Client: The target is a phosphotyrosine protein phosphatase I domain-containing protein from Cyanophyceae.

Target sequence: MRTVLFLCTGNYYRSRFSEYLFNHWAEKRSSDWRADSRGLAVRPDSNNVGPISKYARARLLKYGISLPTDLRYPQSVNEADFVAAQKVIAIDASEHRPLMQQQFPAWETSIEYWMIHDIDRVVPDAALDQLEQHLQKLLTQLV

Starting minibinder: NKEKIEELISLLDEYIISIENVEYALKELKEEDGEEAVYARRKLRYAIKDKKEVEEKIEKLLKQ

Structure prediction before any mutation:
């Protein structure tokens, strides 16, 4: 089993969506790839309700993906996560490359960066549309 | 009329999600104290507001 690790800032929205959608499509293709996700700046004092964004949940449900009732809360990335993963993707280079340089300089140049900007509340579907496109390409490359 | 049915299904999904978020906010509030309880109470107010907004959308759709 090979792991792709998705990173975003809070592990609440973009990386959690990517994790579940990739796993759904990878399982349907009987791939030996699986996704996990972590955050580069998980904050316990955020205004986020629950373990995952309602926008991510709504879009996943359109794919027929039901999430477990005991879903884990956002989790910070650590060095063991980088060691265990066969592929690491930070979703927004403009936001995540500085965080990688600061926290994990040994890994900063060896991971892949996408350019999917954080979405404000007025355009939540635009970032999800971009993620879906990148996830389709990624699945084709790995499978 | 098919479009109305599809919109209703989408709103019911949002409603279920909003109910679960109120439950998450209540659990978080129960487990927090001090300064963290202030944030948990604010989250609960937002979750209840979101749930009411979805309820209003459903009522509006059913009146059409």
């Amino acid at each position: 089993m090979r792991t792709v690790l998705f990173l975003c800032t809070g592990n609440y929205y973009r990386s959690r969506f990517s994790e579940y959608l990739f796993n759904h499509w990878a399982e349907k293709r009987s791939s030996d790839w699986r996704a996990d996700s972590r955050g580069l700046a998980v904050r316990p004092d955020s205004n986020n309700v629950g373990p995952i964004s309602k926008y991510a949940r709504a879009r996943l449900l359109k794919y027929g993906i039901s999430l477990p009732t005991d879903l884990r809360y956002p989790q910070s990335v650590n060095e063991a996560d980088f060691v265990a993963a066969q592929k690491v993707i930070a979703i927004d280079a403009s936001e995540h490359r500085p965080l990688m340089q600061q926290q994990f300089p040994a890994w900063e140049t060896s991971i892949e960066y996408w350019m999917i900007h954080d979405i404000d509340r007025v355009v939540p579907d635009a970032a999800l549309d971009q993620l879906e496109q990148h996830l389709q390409k990624l699945l084709t490359q790995l499978v | 009329n098919k479009e109305k049915i599809e919109e209703l299904i989408s709103l019911l999904d949002e409603y279920i999600i909003s109910i679960e978020n109120v439950e998450y906010a209540l659990k978080e509030l129960k487990e927090e104290d001090g300064e963290e309880a202030v944030y948990a109470r604010r989250k609960l107010r937002y979750a209840i507001k979101d749930k009411k907004e979805v309820e209003e959308k459903i009522e509006k759709l059913l009146k059409q």

Consultant: The structures and binding effects discussed here are all predicted, not measured.

Client: In the first trial, do K2E, N21G and Y24W reduce the binder's affinity?

Consultant: Yes, they reduce its predicted affinity. On binder helix 1, N21 originally rests against target V49, and Y24 against target G50 and P51, while K2 has no lasting contact. The variant cannot be placed reliably. Glycine may leave a gap, or tryptophan may be too bulky. The starting design stays as the baseline.

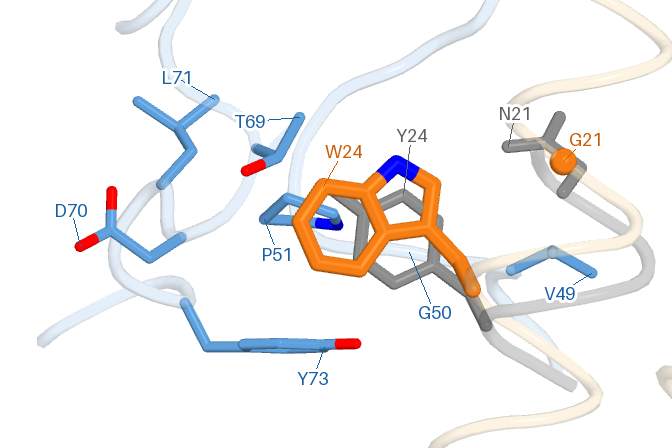
Binder changes Y24W and N21G near target V49, G50 and P51, with old side chains gray, new ones orange and target residues blue. Dashes in these pictures mark polar contacts in a single prediction; some don't hold up in repeat predictions, and the text doesn't count them.

Client: After Y24H, A25E and D50N, does the binder attach better?

Consultant: No, it is predicted to attach far less well, with no dependable pose, so the baseline stands. Asparagine removes the charge that pairs D50, on binder helix 2, with target K54. Histidine offers target P51 a smaller ring, and glutamate puts a charge where binder A25 grazes the target's hydrophobic V49. Any of these could contribute.

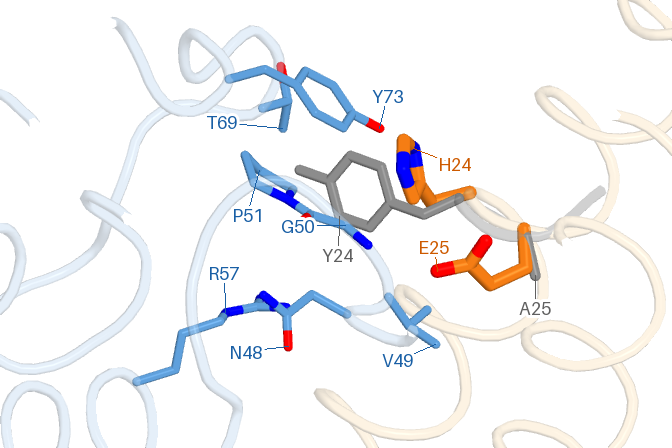
Y24H and A25E overlaid on the baseline pose, near target V49, G50 and P51.

Client: Does it bind better with D13I, K43R and Y46L?

Consultant: Yes, predicted binding is better. Binder K43 hydrogen bonds to the target backbone at N48, whereas arginine, with more donors, reaches it at P44 and S46. Binder L46 meets target N47, where tyrosine has no steady partner, and binder I13 only brushes target L61. Binder E28 loses its bond to target G50, but a better grip on the P44 to V49 loop may outweigh that. All three changes enter the baseline.

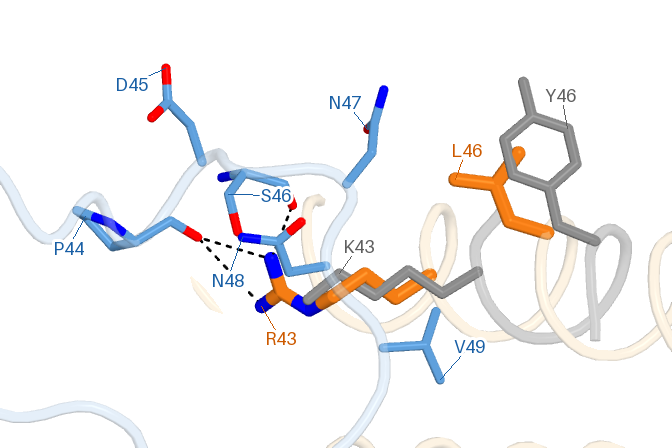
K43R and Y46L beside the target loop from P44 to V49.

Client: Do Y39K, R43Y and D50Q favour or disfavour binding?

Consultant: They strongly disfavour predicted binding and are dropped. No reliable complex emerges. The binder gives up its ring against target P44 and D45, its arginine for the loop backbone and its charge opposite target K54, so the cause may be shared.

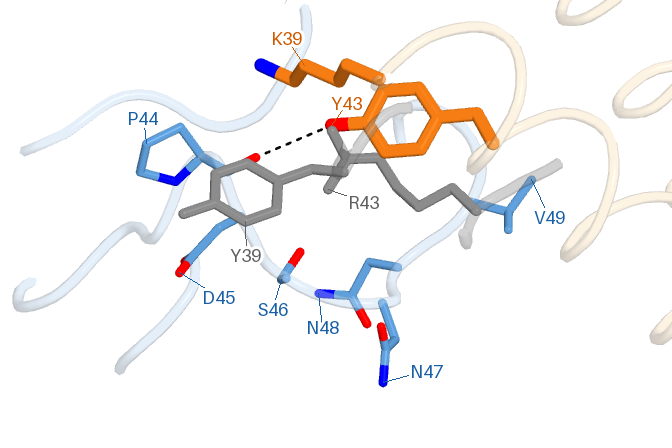
R43Y and Y39K with target residues P44 through V49.

Client: Does the variant with I17V and Y39W gain or lose affinity?

Consultant: It gains predicted affinity and becomes the baseline. Binder V17 still sits against the target helix at K54, R57 and A58, and binder W39 still covers target P44 and D45. Binder I13 now reaches target K62, and binder I16 meets target L61. The smaller valine may let the helices settle closer, or the broader ring may cover the loop better.

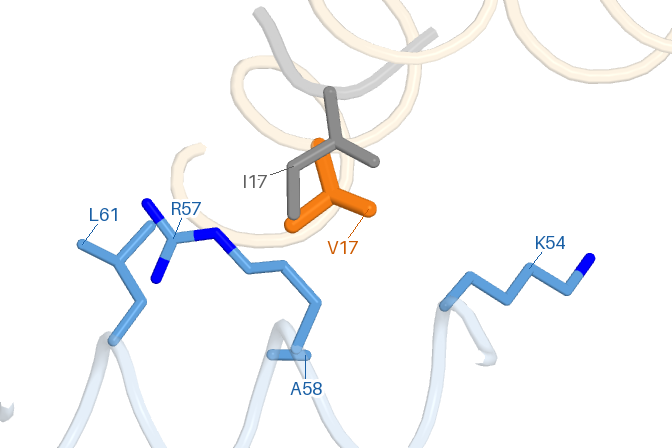
I17V against target K54, R57, A58 and L61.

Client: Would ordering E20D, L46M and D50N give me a better binder?

Consultant: No, a much worse one is expected, with uncertain placement, so keep the baseline. Two salt bridges are at risk: aspartate shortens the reach of binder E20 toward target R57, and asparagine offers target K54 no charge. Methionine's effect beside target N47 cannot be separated from these.

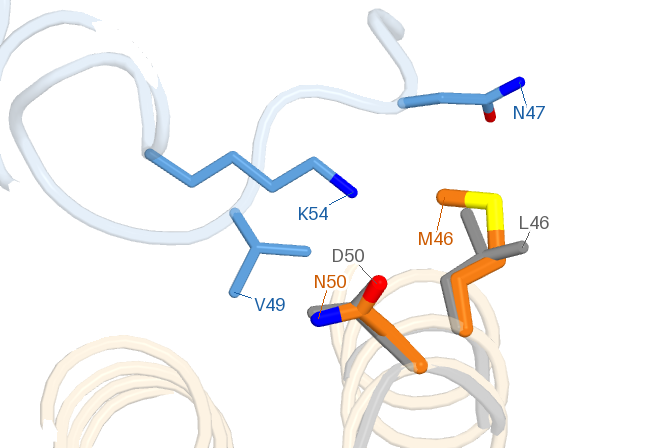
L46M and D50N overlaid on the baseline pose, near target N47, V49 and K54.

Client: Do I16M and L46F reduce affinity?

Consultant: Yes, computed affinity falls, and neither is kept. Binder M16 still touches target L61, and binder F46 still touches target N47. Binder E28 gains contact with target Y73, but binder V17 loses target A58. The new shapes may disturb how the helices sit, though the contacts give no clear cause.

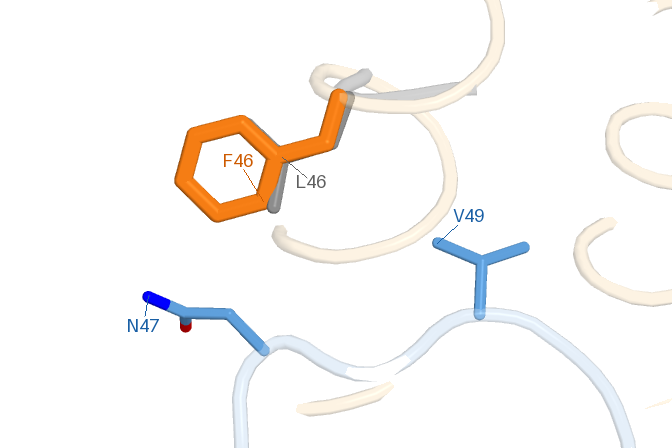
L46F beside target N47 and V49.

Client: After Y24K, R43K and L46Q, does the binder attach better?

Consultant: No, it attaches far less well in the prediction, which settles on no trustworthy pose. The baseline stays. Lysine at binder position 43 is tolerated in the starting design, so that reversal seems an incomplete explanation. Losing the ring on target G50 and P51, or the leucine on target N47, probably adds to the cost.

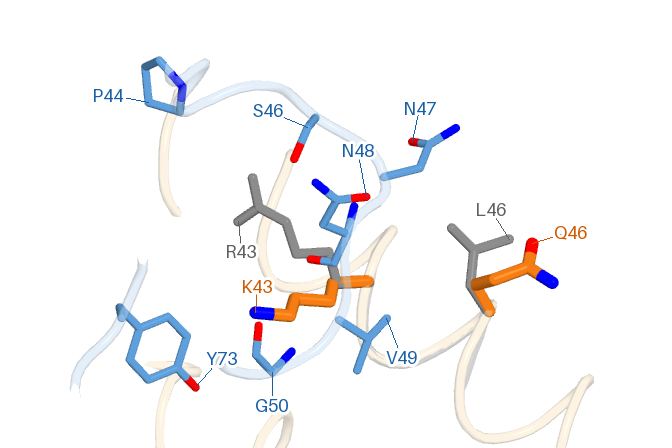
R43K and L46Q overlaid on the baseline pose, near target P44, S46, N47 and N48.

Client: Does it bind better with N21D and R43L?

Consultant: No, predicted binding is far worse and the pose is unresolved, so both are discarded. Leucine's side chain cannot replace the hydrogen bonds from binder R43 to the target backbone at P44, S46 and N48. Aspartate also brings a charge against target V49, where shedding water is likely to be costly.

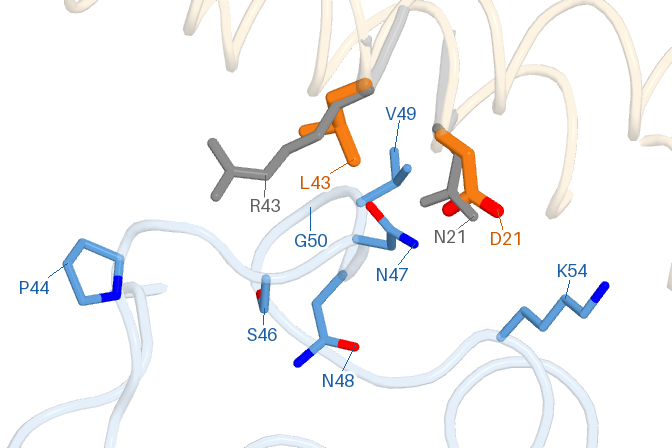
R43L and N21D overlaid on the baseline pose, near target P44, S46, N48 and V49.

Client: Do I16Y, N21M and Y24R favour or disfavour binding?

Consultant: They heavily disfavour modelled binding, and the baseline holds. The binder shifts: its M21 moves from target V49 to G50, P51 and T69, and its R24 hydrogen bonds to target T69, L71 and Y73. Meanwhile, binder Y16 leaves target L61, binder I13 loses target A58 and K62, and binder V17 loses target K54. The new polar contacts apparently cannot repay the lost helix packing.

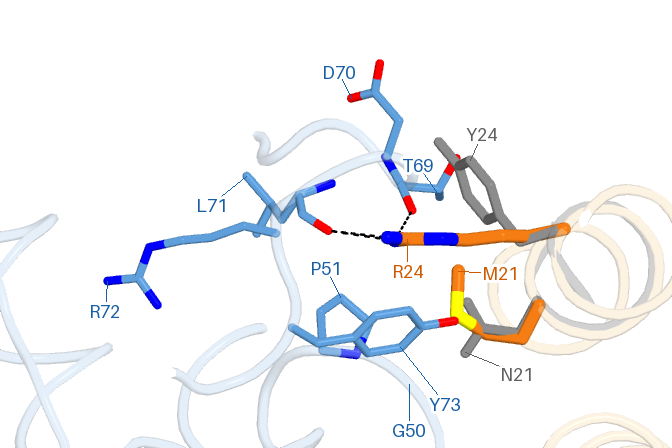
Y24R and N21M near target P51, T69, L71 and Y73, with the old binder overlaid on the new pose.

Client: Does the variant with I16S, V17T and D50E gain or lose affinity?

Consultant: It loses a great deal of predicted affinity and is set aside. Binder S16 lets go of target L61, and binder T17 retains only target R57, suggesting that small polar groups suit this helix face poorly. Binder E50 keeps its charge yet loses target K54, which pairs with binder E14 instead. Charge alone does not secure the original bridge.

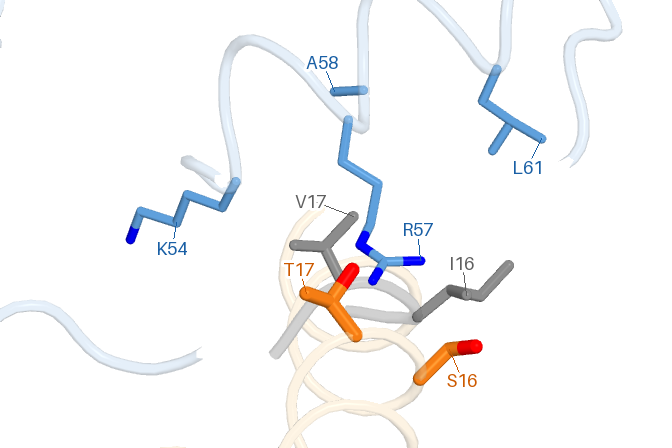
V17T and I16S facing target K54, R57, A58 and L61.

Client: Would ordering K30R and L46D give me a better binder?

Consultant: No, a worse one is predicted, so neither carries forward. Binder position 30 has no stable contact either way. Binder D46 loses target N47, as does binder R42, and binder W39 comes off target P44 and D45. Although binder E28 gains bonds to target G50 and Y73, an acid at 46 seems to unsettle helix 2's hold on the loop.

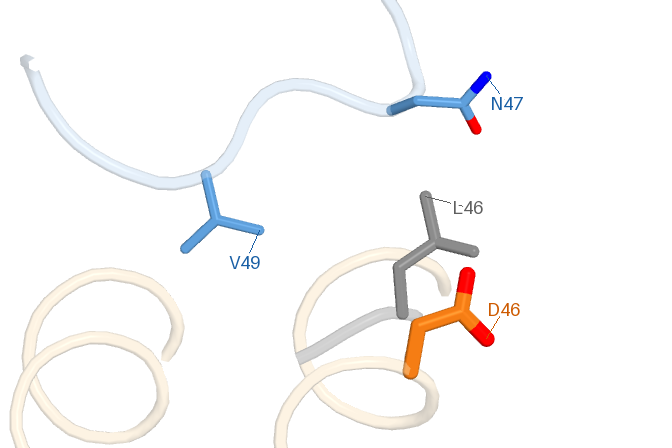
L46D near target N47 and V49.

Client: Do V17L, L46T and A47L reduce affinity?

Consultant: Yes, predicted affinity drops sharply, with no convincing pose, and the baseline is unchanged. Binder V17 fits against the target helix and binder A47 against target V49, so leucine may crowd either site. Threonine also offers target N47 less surface than binder L46 does.

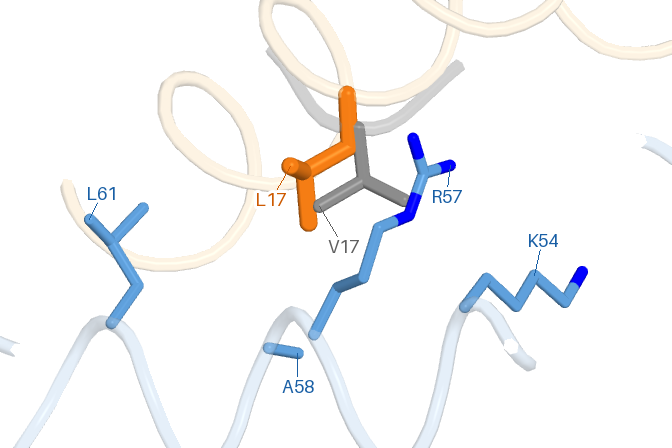
V17L beside target K54, R57, A58 and L61.

Client: After V17I and R43F, does the binder attach better?

Consultant: No, it is expected to attach much less well, and its position is uncertain. Neither change stays. Isoleucine at binder position 17 fits the target helix in earlier baselines, making R43F the likelier cause. Phenylalanine's ring supplies bulk but no donors for the target backbone at P44, S46 and N48.

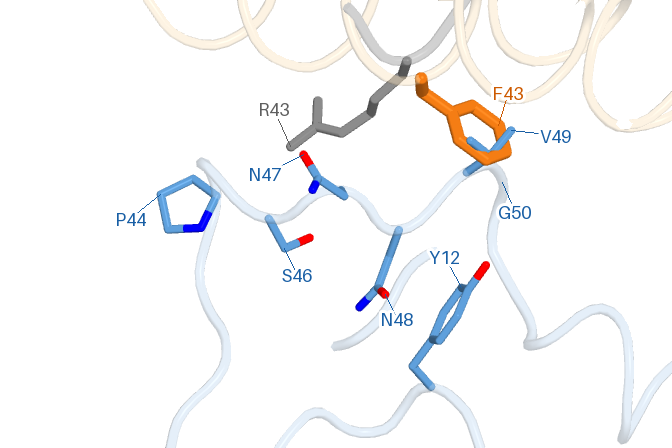
R43F overlaid on the baseline pose, near target P44, S46, N48 and V49.

Client: Does it bind better with I16T, L46A and D50L?

Consultant: No, computed binding is far worse, with no well-defined complex, so the baseline remains. Threonine and alanine trim the hydrophobic surface offered to target L61 and N47, while leucine cannot form a salt bridge with target K54. Each is a plausible loss.

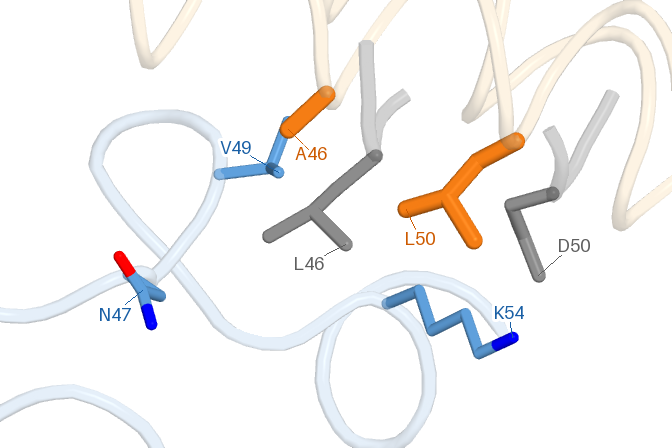
D50L and L46A near target N47, V49 and K54.

Client: Do I5M, I9K and E36Y favour or disfavour binding?

Consultant: They favour predicted binding, and all join the baseline. On binder helix 2, E36 has no steady partner, but Y36 lies against target P44, and aromatic rings often pair well with proline. Binder positions 5 and 9 stay off the interface. The tyrosine offers the visible explanation, though it is never tested alone.

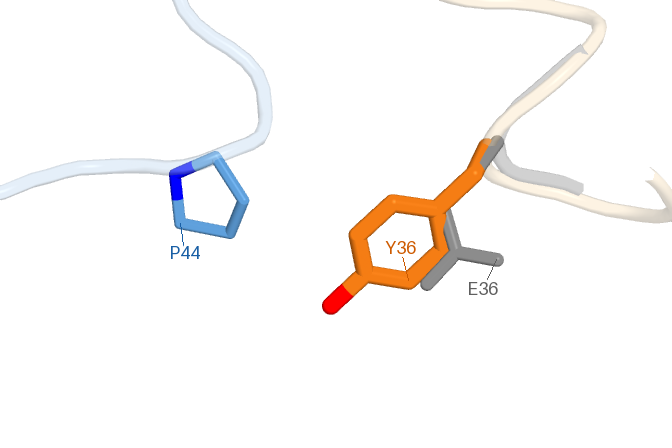
E36Y beside target P44.

Client: Does the variant with N21Y, L46Y and D50Q gain or lose affinity?

Consultant: It loses predicted affinity by a wide margin and is not kept. Binder Y21 retains target V49 and adds backbone hydrogen bonds to target I52 and K54. However, binder Y46 leaves target N47, and both it and binder Q50 merely skim target K54. The lost packing and salt bridge may outweigh the added bonds.

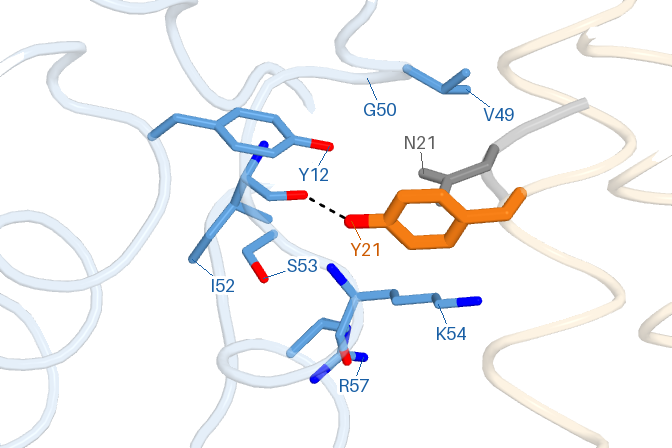
N21Y among target V49, I52 and K54.

Client: Would ordering I13L, N21T and R42Q give me a better binder?

Consultant: No, the prediction is a far worse binder, so the baseline stands. Binder L13 keeps target L61 and K62 but loses A58, while binder T21 still meets target V49. Binder R42 hydrogen bonds to target N47 and the backbone of D45 and S46, whereas the shorter, neutral glutamine only grazes N47. Losing that network may matter most.

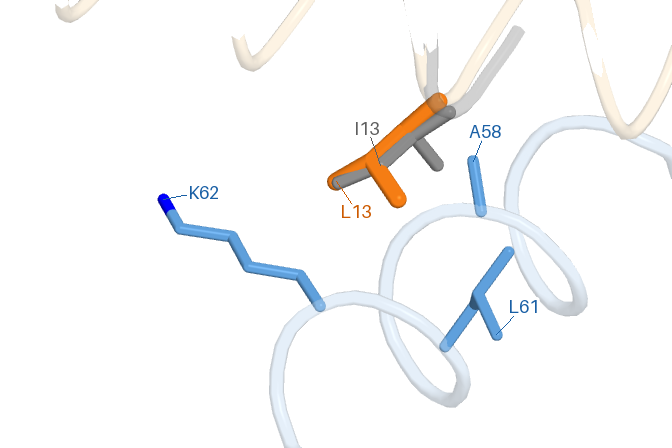
I13L against target A58, L61 and K62.

Client: Which design is best overall?

Consultant: The current baseline, carrying I5M, I9K, D13I, I17V, E36Y, Y39W, K43R and Y46L. It is predicted to bind far better than the start, with a confidently modelled interface.

Final sequence: NKEKMEELKSLLIEYIVSIENVEYALKELKEEDGEYAVWARRRLRLAIKDKKEVEEKIEKLLKQ

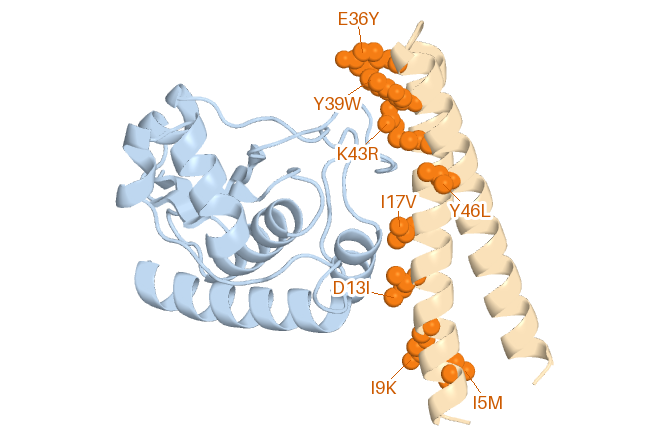
The final complex, with the target pale blue, the binder pale orange and side chains that differ from the start as orange spheres.

Client: What does this target want from a binder?

Consultant: The predictions favour a grip on both its loop and its helix. For the target loop from P44 to P51, they favour binder arginines at 42 and 43 to bond with the backbone, aromatic rings at 24, 36 and 39 against the prolines, leucine at 46 and asparagine at 21. For the target helix, they favour branched hydrophobic side chains, as in binder I13, I16 and V17. Salt bridges complete the interface, joining binder E20, K27 and D50 to target R57, D70 and K54, respectively.

They disfavour variants that replace either of those binder arginines, N21, Y24 or D50, put polar groups at 16, 17 or 46, or trade packing for extra hydrogen bonds. Because every trial combines changes, these preferences for individual positions remain inferences.